# Fitting a minibinder to a DUF2383 domain-containing protein

The site on this DUF2383 domain-containing protein from Myxococcota posed a mixed chemical problem. Its helices presented aromatic and aliphatic side chains beside charged and polar ones, so a binder had to cover a greasy surface while accommodating groups that prefer water. All structures and binding effects described here were predicted by computer, and none was measured.

Target sequence: MQNVQVTRTTAGNEIDQLNSFLRGEISAVETYRQVIDRLGSLPEAAELRDCMRSHEHRVMRLREEIQRRGGTAAESSGPWGAFVKMIEGGAKAFGPKAAIAVLEQGEDHGRNDYQRDLGALSREGKILVEQYLLPEQLRTHAVISRLKRMLP

Starting binder, 81 residues: MEEIAREIVELVRIGFDEFDRGRYEESDYYMEKRLERLEEASEEDLEAIHEIGKNPEKYLKNPDAQVFFKMLAILSKPSEQ

In silico complex, binder last:
């Protein structure tokens, strides 16, 4: 049992974990884009665009890191794409309150993922998360939480 | 539980499970079927979806699937909101 665990490659497991983070960030960008398309004339749109840019930069950093390690970076959000298609198609009408609530659920999930999975990362993976990904996640989470509280 | 709501829970579950197994085409199929079935949902189905979304962990083990469903439920809420 110990020998099997010793022979397991930690690099492959960490690339899988980084790709899981990457898919979440791609999904966030896609969701922010759709919300902004519907709410773009509102004053809040500037802050939403800033949050989206943070997620876009996180996507780039995760892709770079996965590629630097010899991995194949995810190209899509995976199963989350069907969610974005539902928003994109306008199948269900929603207003600013529901849109911001959806964004906050995504920000909560991203924060929880980074906090939960940090311990299993290598030293370099921990640095990336602790020094960049998680601080940005906490910042965009705080922005969205404030916007949610400001809506009637 | 309404029939379409039950189907959507199952389609979401399978979609995320197939993805985790690396079966990406199968995952896409089930997630697209979920969208098609949602378009057929009655008001009662949407109410059931909303109720499930309050505690998705009772129906779904995958944390990503749970969050997906919660977000789906938010956008599908009935007029009583």
């Amino acid at each position: 049992m110990q020998n099997v665990q010793v022979t397991r490659t930690t690099a492959g497991n960490e690339i899988d974990q980084l790709n899981s983070f990457l898919r979440g960030e791609i999904s966030a960008v896609e969701t922010y884009r759709q919300v902004i398309d519907r709410l773009g004339s509102l004053p809040e749109a500037a802050e939403l665009r800033d949050c989206m840019r943070s997620h876009e930069h996180r996507v780039m950093r995760l892709r770079e890191e996965i590629q630097r390690r010899g991995g194949t970076a995810a190209e899509s959000s995976g199963p989350w794409g069907a969610f974005v298609k539902m928003i994109e198609g306008g199948a269900k009408a929603f207003g600013p309150k529901a849109a911001i609530a959806v964004l906050e659920q995504g920000e909560d999930h991203g924060r929880n993922d980074y906090q939960r999975d940090l311990g299993a990362l290598s030293r370099e993976g921990k640095i990336l998360v602790e020094q960049y990904l998680l601080p940005e996640q906490l910042r965009t989470h705080a922005v969205i939480s404030r916007l949610k509280r400001m809506l009637p | 539980m309404e029939e379409i709501a039950r189907e959507i829970v199952e389609l979401v579950r399978i979609g995320f499970d197939e993805f985790d197994r690396g079966r990406y085409e199968e995952s896409d199929y089930y997630m697209e079927k979920r969208l098609e079935r949602l378009e057929e949902a009655s008001e009662e189905d949407l109410e059931a979806i909303h109720e499930i979304g309050k505690n998705p962990e009772k129906y779904l083990k995958n944390p990503d699937a749970q969050v997906f469903f919660k977000m789906l439920a938010i956008l599908s809420k009935p007029s009583e909101q």

In the starting model, binder helix 4 lay across the target's hydrophobic W80, F83, M86 and V102, and reached its polar Q105 and H109. Helix 1 met target R23, P79 and W80, while helix 2 ran past target A82, K85 and M86. Each trial edited the best design so far and was compared with it.

## The margins of the hydrophobic patch

Trial 1 made S76A, and binding to the target probably persisted unchanged. Neither serine nor alanine at this helix 4 position held a steady target contact, so the hydroxyl apparently mattered little. Binder K70 slipped off target Q105, and the edit was not kept.

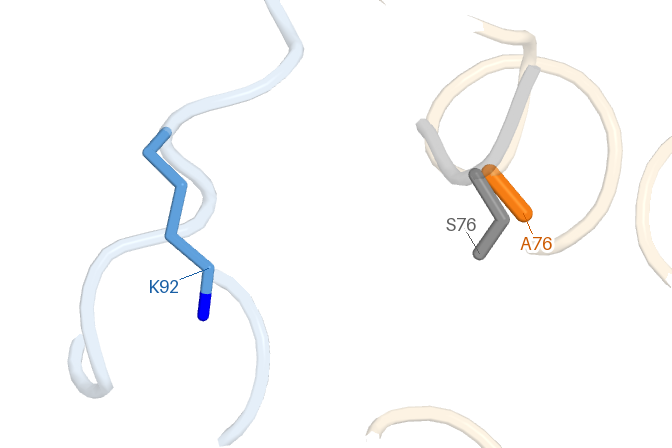
S76A beside target K92, with the old side chain gray, the new one orange and target residues blue, as in all close-ups. Here and below, any dashes link polar atoms that lie close in one sampled model; some don't hold up in repeat predictions, and the text doesn't count them.

In trial 2, the prediction for F19M+M31F+L46F placed it far below the starting design. Binder F19 had rested on target R23, G78 and P79, M31 on target P79 and A82, and L46, in helix 3, had grazed target K92. The variant could not be placed reliably on the target, so there were no new contacts to explain the loss.

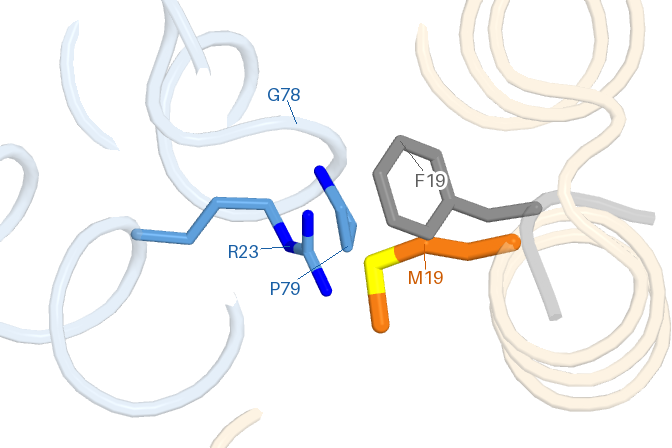
F19M with target R23, G78 and P79.

Following V67T in trial 3, the complex was predicted to be more stable. Threonine is nearly the shape of valine, and it preserved helix 4's packing on target W80 and H109 while adding a hydrogen bond to H109. That likely suited a position between a hydrophobic ring and a polar one. Nearby, binder D64 and F68 gained packing, while F16 and M71 lost touch with target W80. V67T was carried forward.

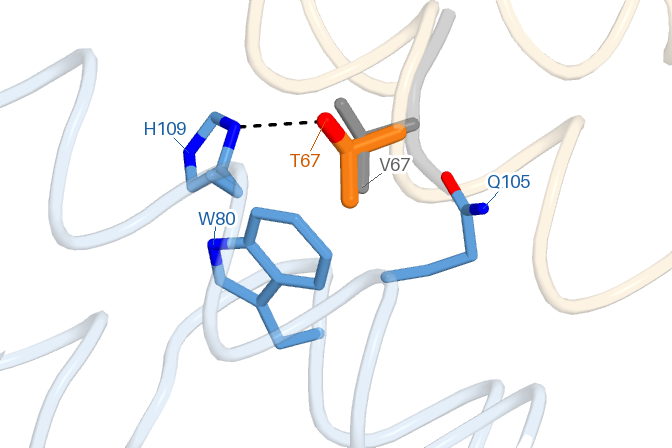
V67T with target W80, Q105 and H109.

For the F19H variant in trial 4, binding probably stayed about the same. Histidine still lay against target R23 and P79, though no longer G78, and binder F16 returned to target W80. A smaller, more polar ring seemed adequate at this edge, but the edit was not adopted.

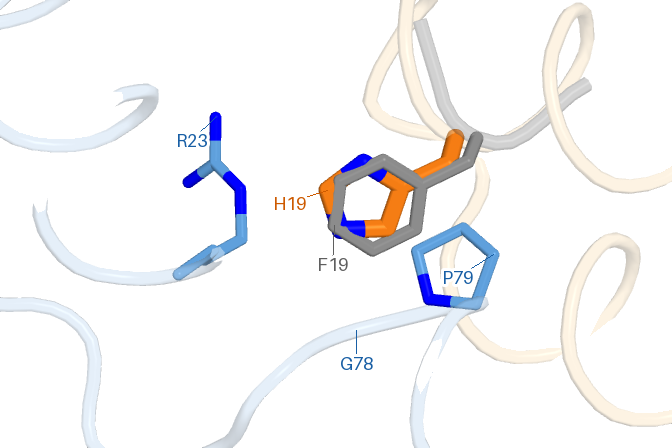
F19H with target R23, G78 and P79.

Trial 5 combined F19H+R21E+R34Q, which was computed to rank above the best design so far. H19 packed as in trial 4, and position 21 had no steady target contact before or after. In helix 2, glutamine gave up arginine's hydrogen bond to the backbone of target A82, while neighboring L35 gained packing on target A82 and K85.

Since F19H alone had been neutral, the gain presumably needed one or both arginine replacements. Shedding positive charge may have helped opposite a site bearing several lysines and arginines. All three edits were carried forward.

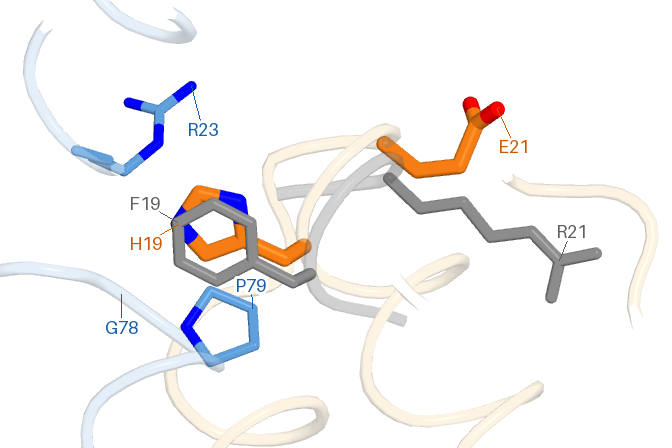
F19H and R21E with target R23, G78 and P79.

## Helix 4 and the target's aromatic face

Following F16E+D64N+F68D in trial 6, the modelled complex was far less stable. Binder F16 had covered target P79 and W80, and F68 had covered target W80, A82 and F83. Their acidic replacements only brushed the target, and the binder shifted. N64 hydrogen-bonded to target N112 and D113, and binder D20 paired with target R116, but these polar gains evidently did not make up for the lost aromatic packing.

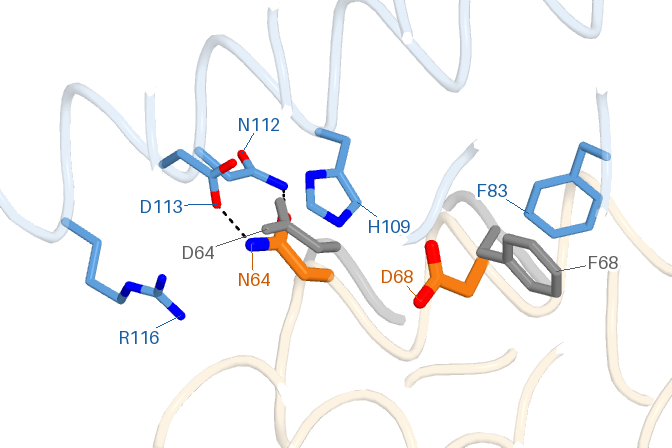
D64N and F68D with target F83, H109, N112, D113 and R116, the old binder superposed on the new pose.

For D64G+L72F+I74M in trial 7, binding probably deteriorated sharply. Glycine, which tends to destabilize helices, gave up D64's hydrogen bond to target H109 and most of its packing on H109 and W80. F72 stayed on target M86, while M74 traded target A98 for Q105. Binder L75 also lost target F83 and M86, suggesting that helix 4 sat less snugly, though no single edit could be blamed.

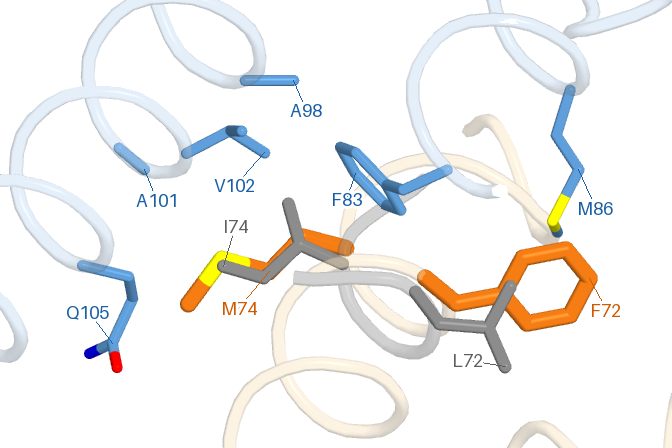
I74M and L72F with target F83, M86, A98, A101, V102 and Q105.

The calculation for H19M+L38W+K70H+M71F in trial 8 put it level with the best design so far. The first three replacements kept their predecessors' target partners: R23 and P79, M86, and Q105, respectively. F71 extended beyond target F83 and V102 to W80, Q105 and G106, while binder L75 lost target V102. The extra bulk seemed to fit without net benefit, and was not retained.

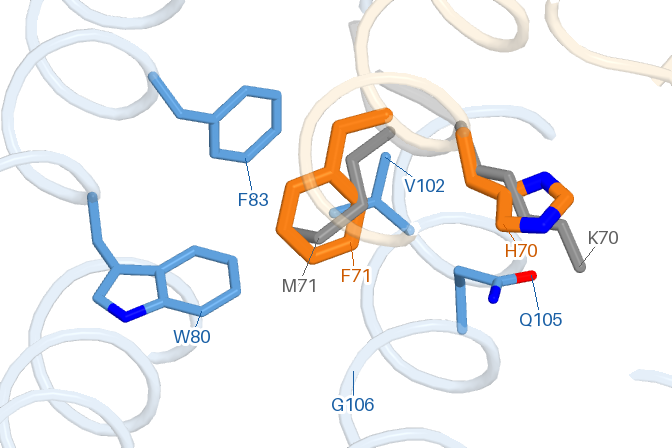
M71F and K70H with target W80, F83, V102, Q105 and G106.

Following S27K+L72I+I74V+L75M in trial 9, the complex was expected to be less stable. K27 reached target P79, which serine had only skimmed, but I72 scarcely met target M86. The shorter V74 kept target V102 while losing A98 and A101, and M75 lost target I87. Helix 2 also shed contacts with target K85 and M86, so thinner packing overall was a plausible cause.

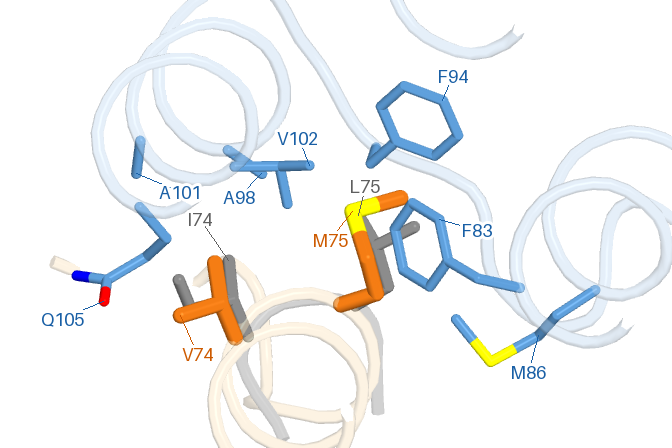
L75M and I74V with target F83, M86, F94, A98, A101, V102 and Q105.

For I74T in trial 10, binding probably held steady. Like valine, threonine kept target V102 and lost A98 and A101, but it also hydrogen-bonded to target Q105. That bond, with binder L75 now reaching target A98, may have offset the lost packing. Isoleucine stayed in the design.

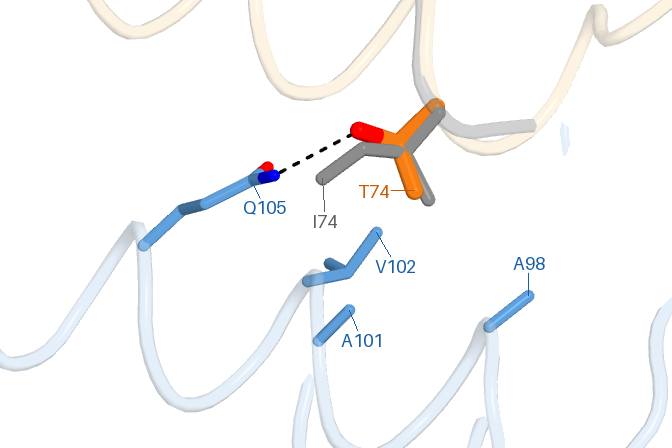
I74T with target A98, A101, V102 and Q105.

In trial 11, F16M+Q34A+F68R+L75V was predicted to fall far below the best design so far. M16 and A34 had no steady target contact, although glutamine had offered little anyway. R68 retained only target W80, losing A82 and F83, and the short V75 kept target M86 and F94 but lost F83, I87 and V102. As in trial 6, replacing both phenylalanines accompanied a large loss, probably through poorer coverage of the hydrophobic patch.

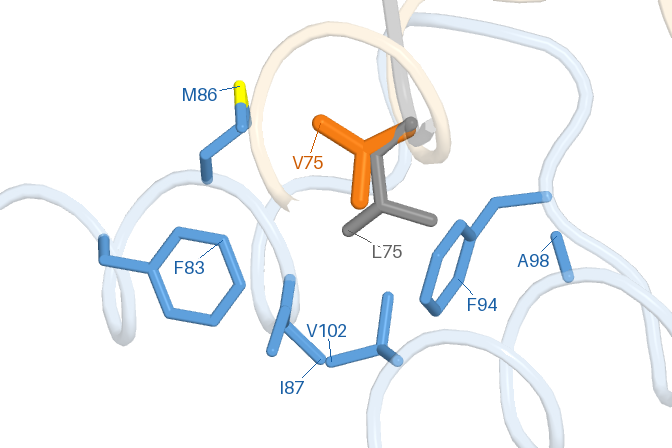
L75V with target F83, M86, I87, F94, A98 and V102.

## Helices 2 and 4 around target K85 and M86

Following E32R+D64V+M71I in trial 12, the computed complex was much less stable. Arginine removed the salt bridge from helix 2 to target K85. V64 still packed on target W80 and H109 but could not hydrogen-bond through its side chain. I71 kept target F83 and V102 and added Q105, while binder F68 lost target W80. Both polar bonds and packing had changed, leaving the cause unresolved.

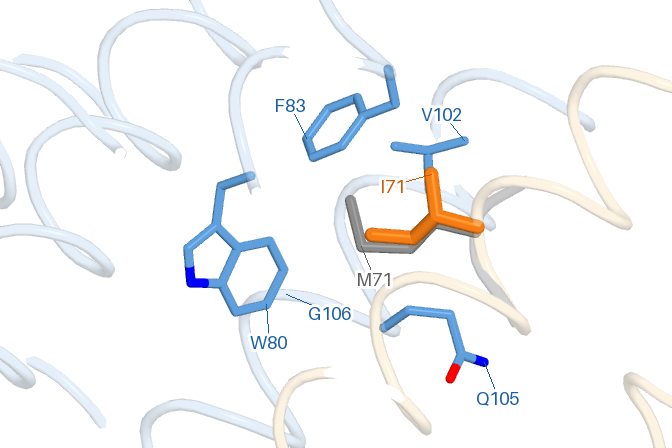
M71I with target W80, F83, V102, Q105 and G106.

For E32D+Q34S+D64N+L75Y in trial 13, binding probably changed little. D32 preserved the salt bridge to target K85, and S34 lost only a glancing contact. N64 kept the hydrogen bond to target H109, added one to S20 and removed a like charge near target D113. Y75 exchanged target V102 for K92 while retaining its other hydrophobic partners. The main interactions survived, which may explain the tie, and the edits were set aside.

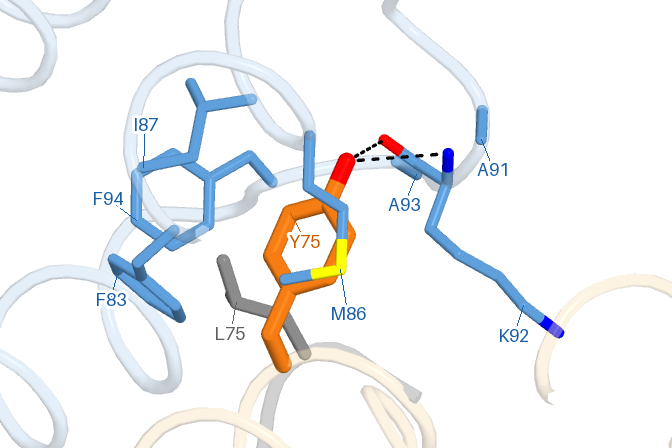
L75Y with target F83, M86, I87, K92 and F94.

Trial 14 made L72F alone, and modelling placed it below the best design so far. Both side chains packed on target M86, and binder M71 even gained target Q105, so the contacts did not explain the decline. The rigid ring may have fitted poorly, and may also have contributed to the loss in trial 7.

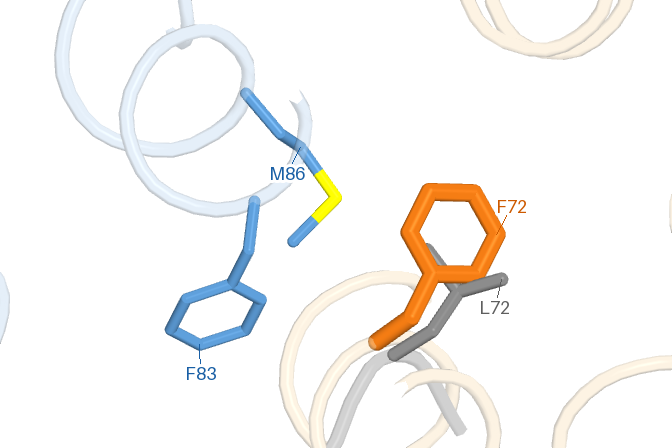
L72F with target F83 and M86.

Following E32Y+F68W+L75Y in trial 15, the complex was predicted to be less stable. Y32 replaced the salt bridge with packing on target A82 and K85, and W68 kept phenylalanine's partners. Y75 reached target K92 but lost I87 and V102. Binder L35 and L38 came off target K85 and M86, suggesting that the larger rings together held helix 2 away.

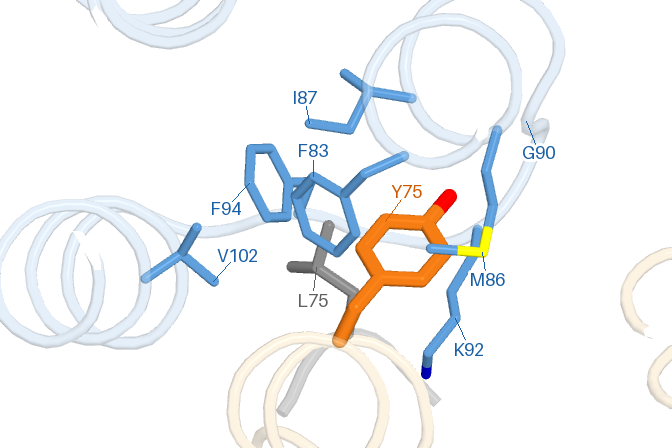
L75Y with target F83, M86, I87, K92, F94 and V102.

For E32S+L38K+D64N+K70Y in trial 16, binding probably weakened. S32 lost the salt bridge to target K85, while N64 still hydrogen-bonded to target H109 and Y70 still packed on target Q105. K38 remained against target M86, but put a positive charge beside that hydrophobic side chain and near target lysines, which may have been costly.

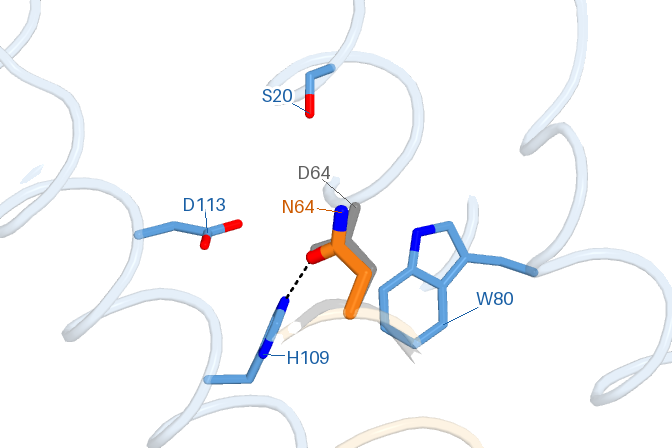
D64N with target S20, W80, H109 and D113.

In trial 17, E32K+L35M+L72I was computed to be level with the best design so far. K32 abandoned the salt bridge, M35 kept target A82 but lost K85 and M86, and I72 packed on target F83 as well as M86. The salt bridge therefore seemed dispensable, at least in this combination. These edits were not kept.

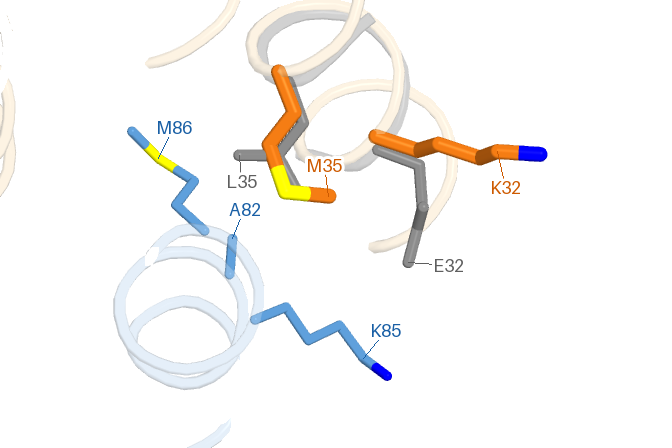
L35M and E32K with target A82, K85 and M86.

Following L38F+E39D+M71K+L75I in trial 18, the modelled complex was more stable. F38 kept target M86 and extended to K92, and D39 just brushed target A91, where glutamate had no steady contact. K71 kept target F83 and V102 and added Q105, plausibly laying its aliphatic stem on the patch with its charge toward water.

I75 held target F83, M86 and F94 but lost I87 and V102, while the binder's terminal Q81 settled against target K97, A98 and A101. Broader contact at the margins may explain the gain, though no edit was isolated. All four were carried forward.

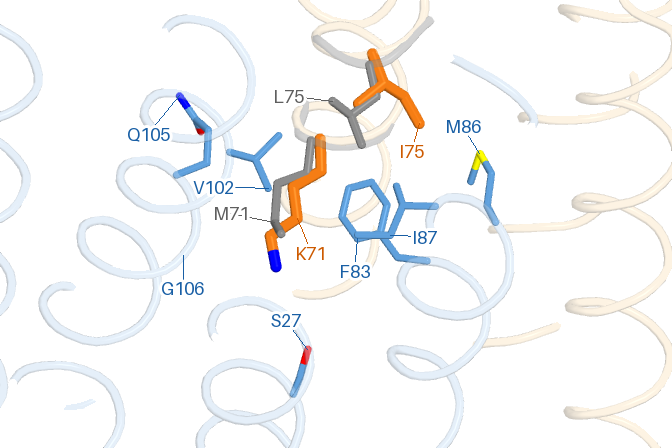
L75I and M71K with target F83, M86, I87, V102 and Q105.

## What the target asks of a binder

The best design overall came from trial 18. It carried F19H+R21E+R34Q+L38F+E39D+V67T+M71K+L75I and was predicted to bind far better than the start, with a confidently modelled interface.

Final binder: MEEIAREIVELVRIGFDEHDEGRYEESDYYMEKQLERFDEASEEDLEAIHEIGKNPEKYLKNPDAQTFFKKLAIISKPSEQ

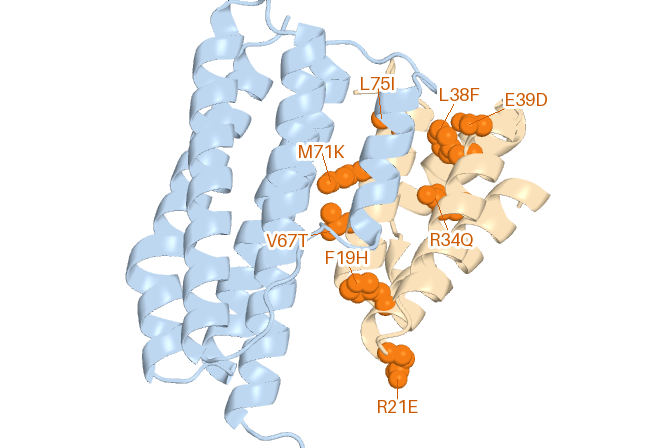
The whole final complex, with the target pale blue, the binder pale orange and side chains that differ from the start as orange spheres.

The predictions favored hydrophobic coverage of the target's central patch. Binder F16 and F68 covered target P79, W80 and F83, while L35, F38, L72 and I75 surrounded target M86. Position 74 accepted isoleucine or threonine against target V102, and position 71 accommodated methionine, phenylalanine or lysine.

At the rim, they favored small hydrogen-bonding side chains facing target H109: threonine at binder position 67, the only improvement traced to a single edit, and aspartate or possibly asparagine at 64. Histidine sufficed at 19, and the salt bridge from 32 appeared optional.

The predictions argued directly against phenylalanine at 72. On the weaker evidence of combined edits, they also disfavored replacing F16 and F68, especially with charged residues, putting glycine or valine at 64, and shortening 75 to valine.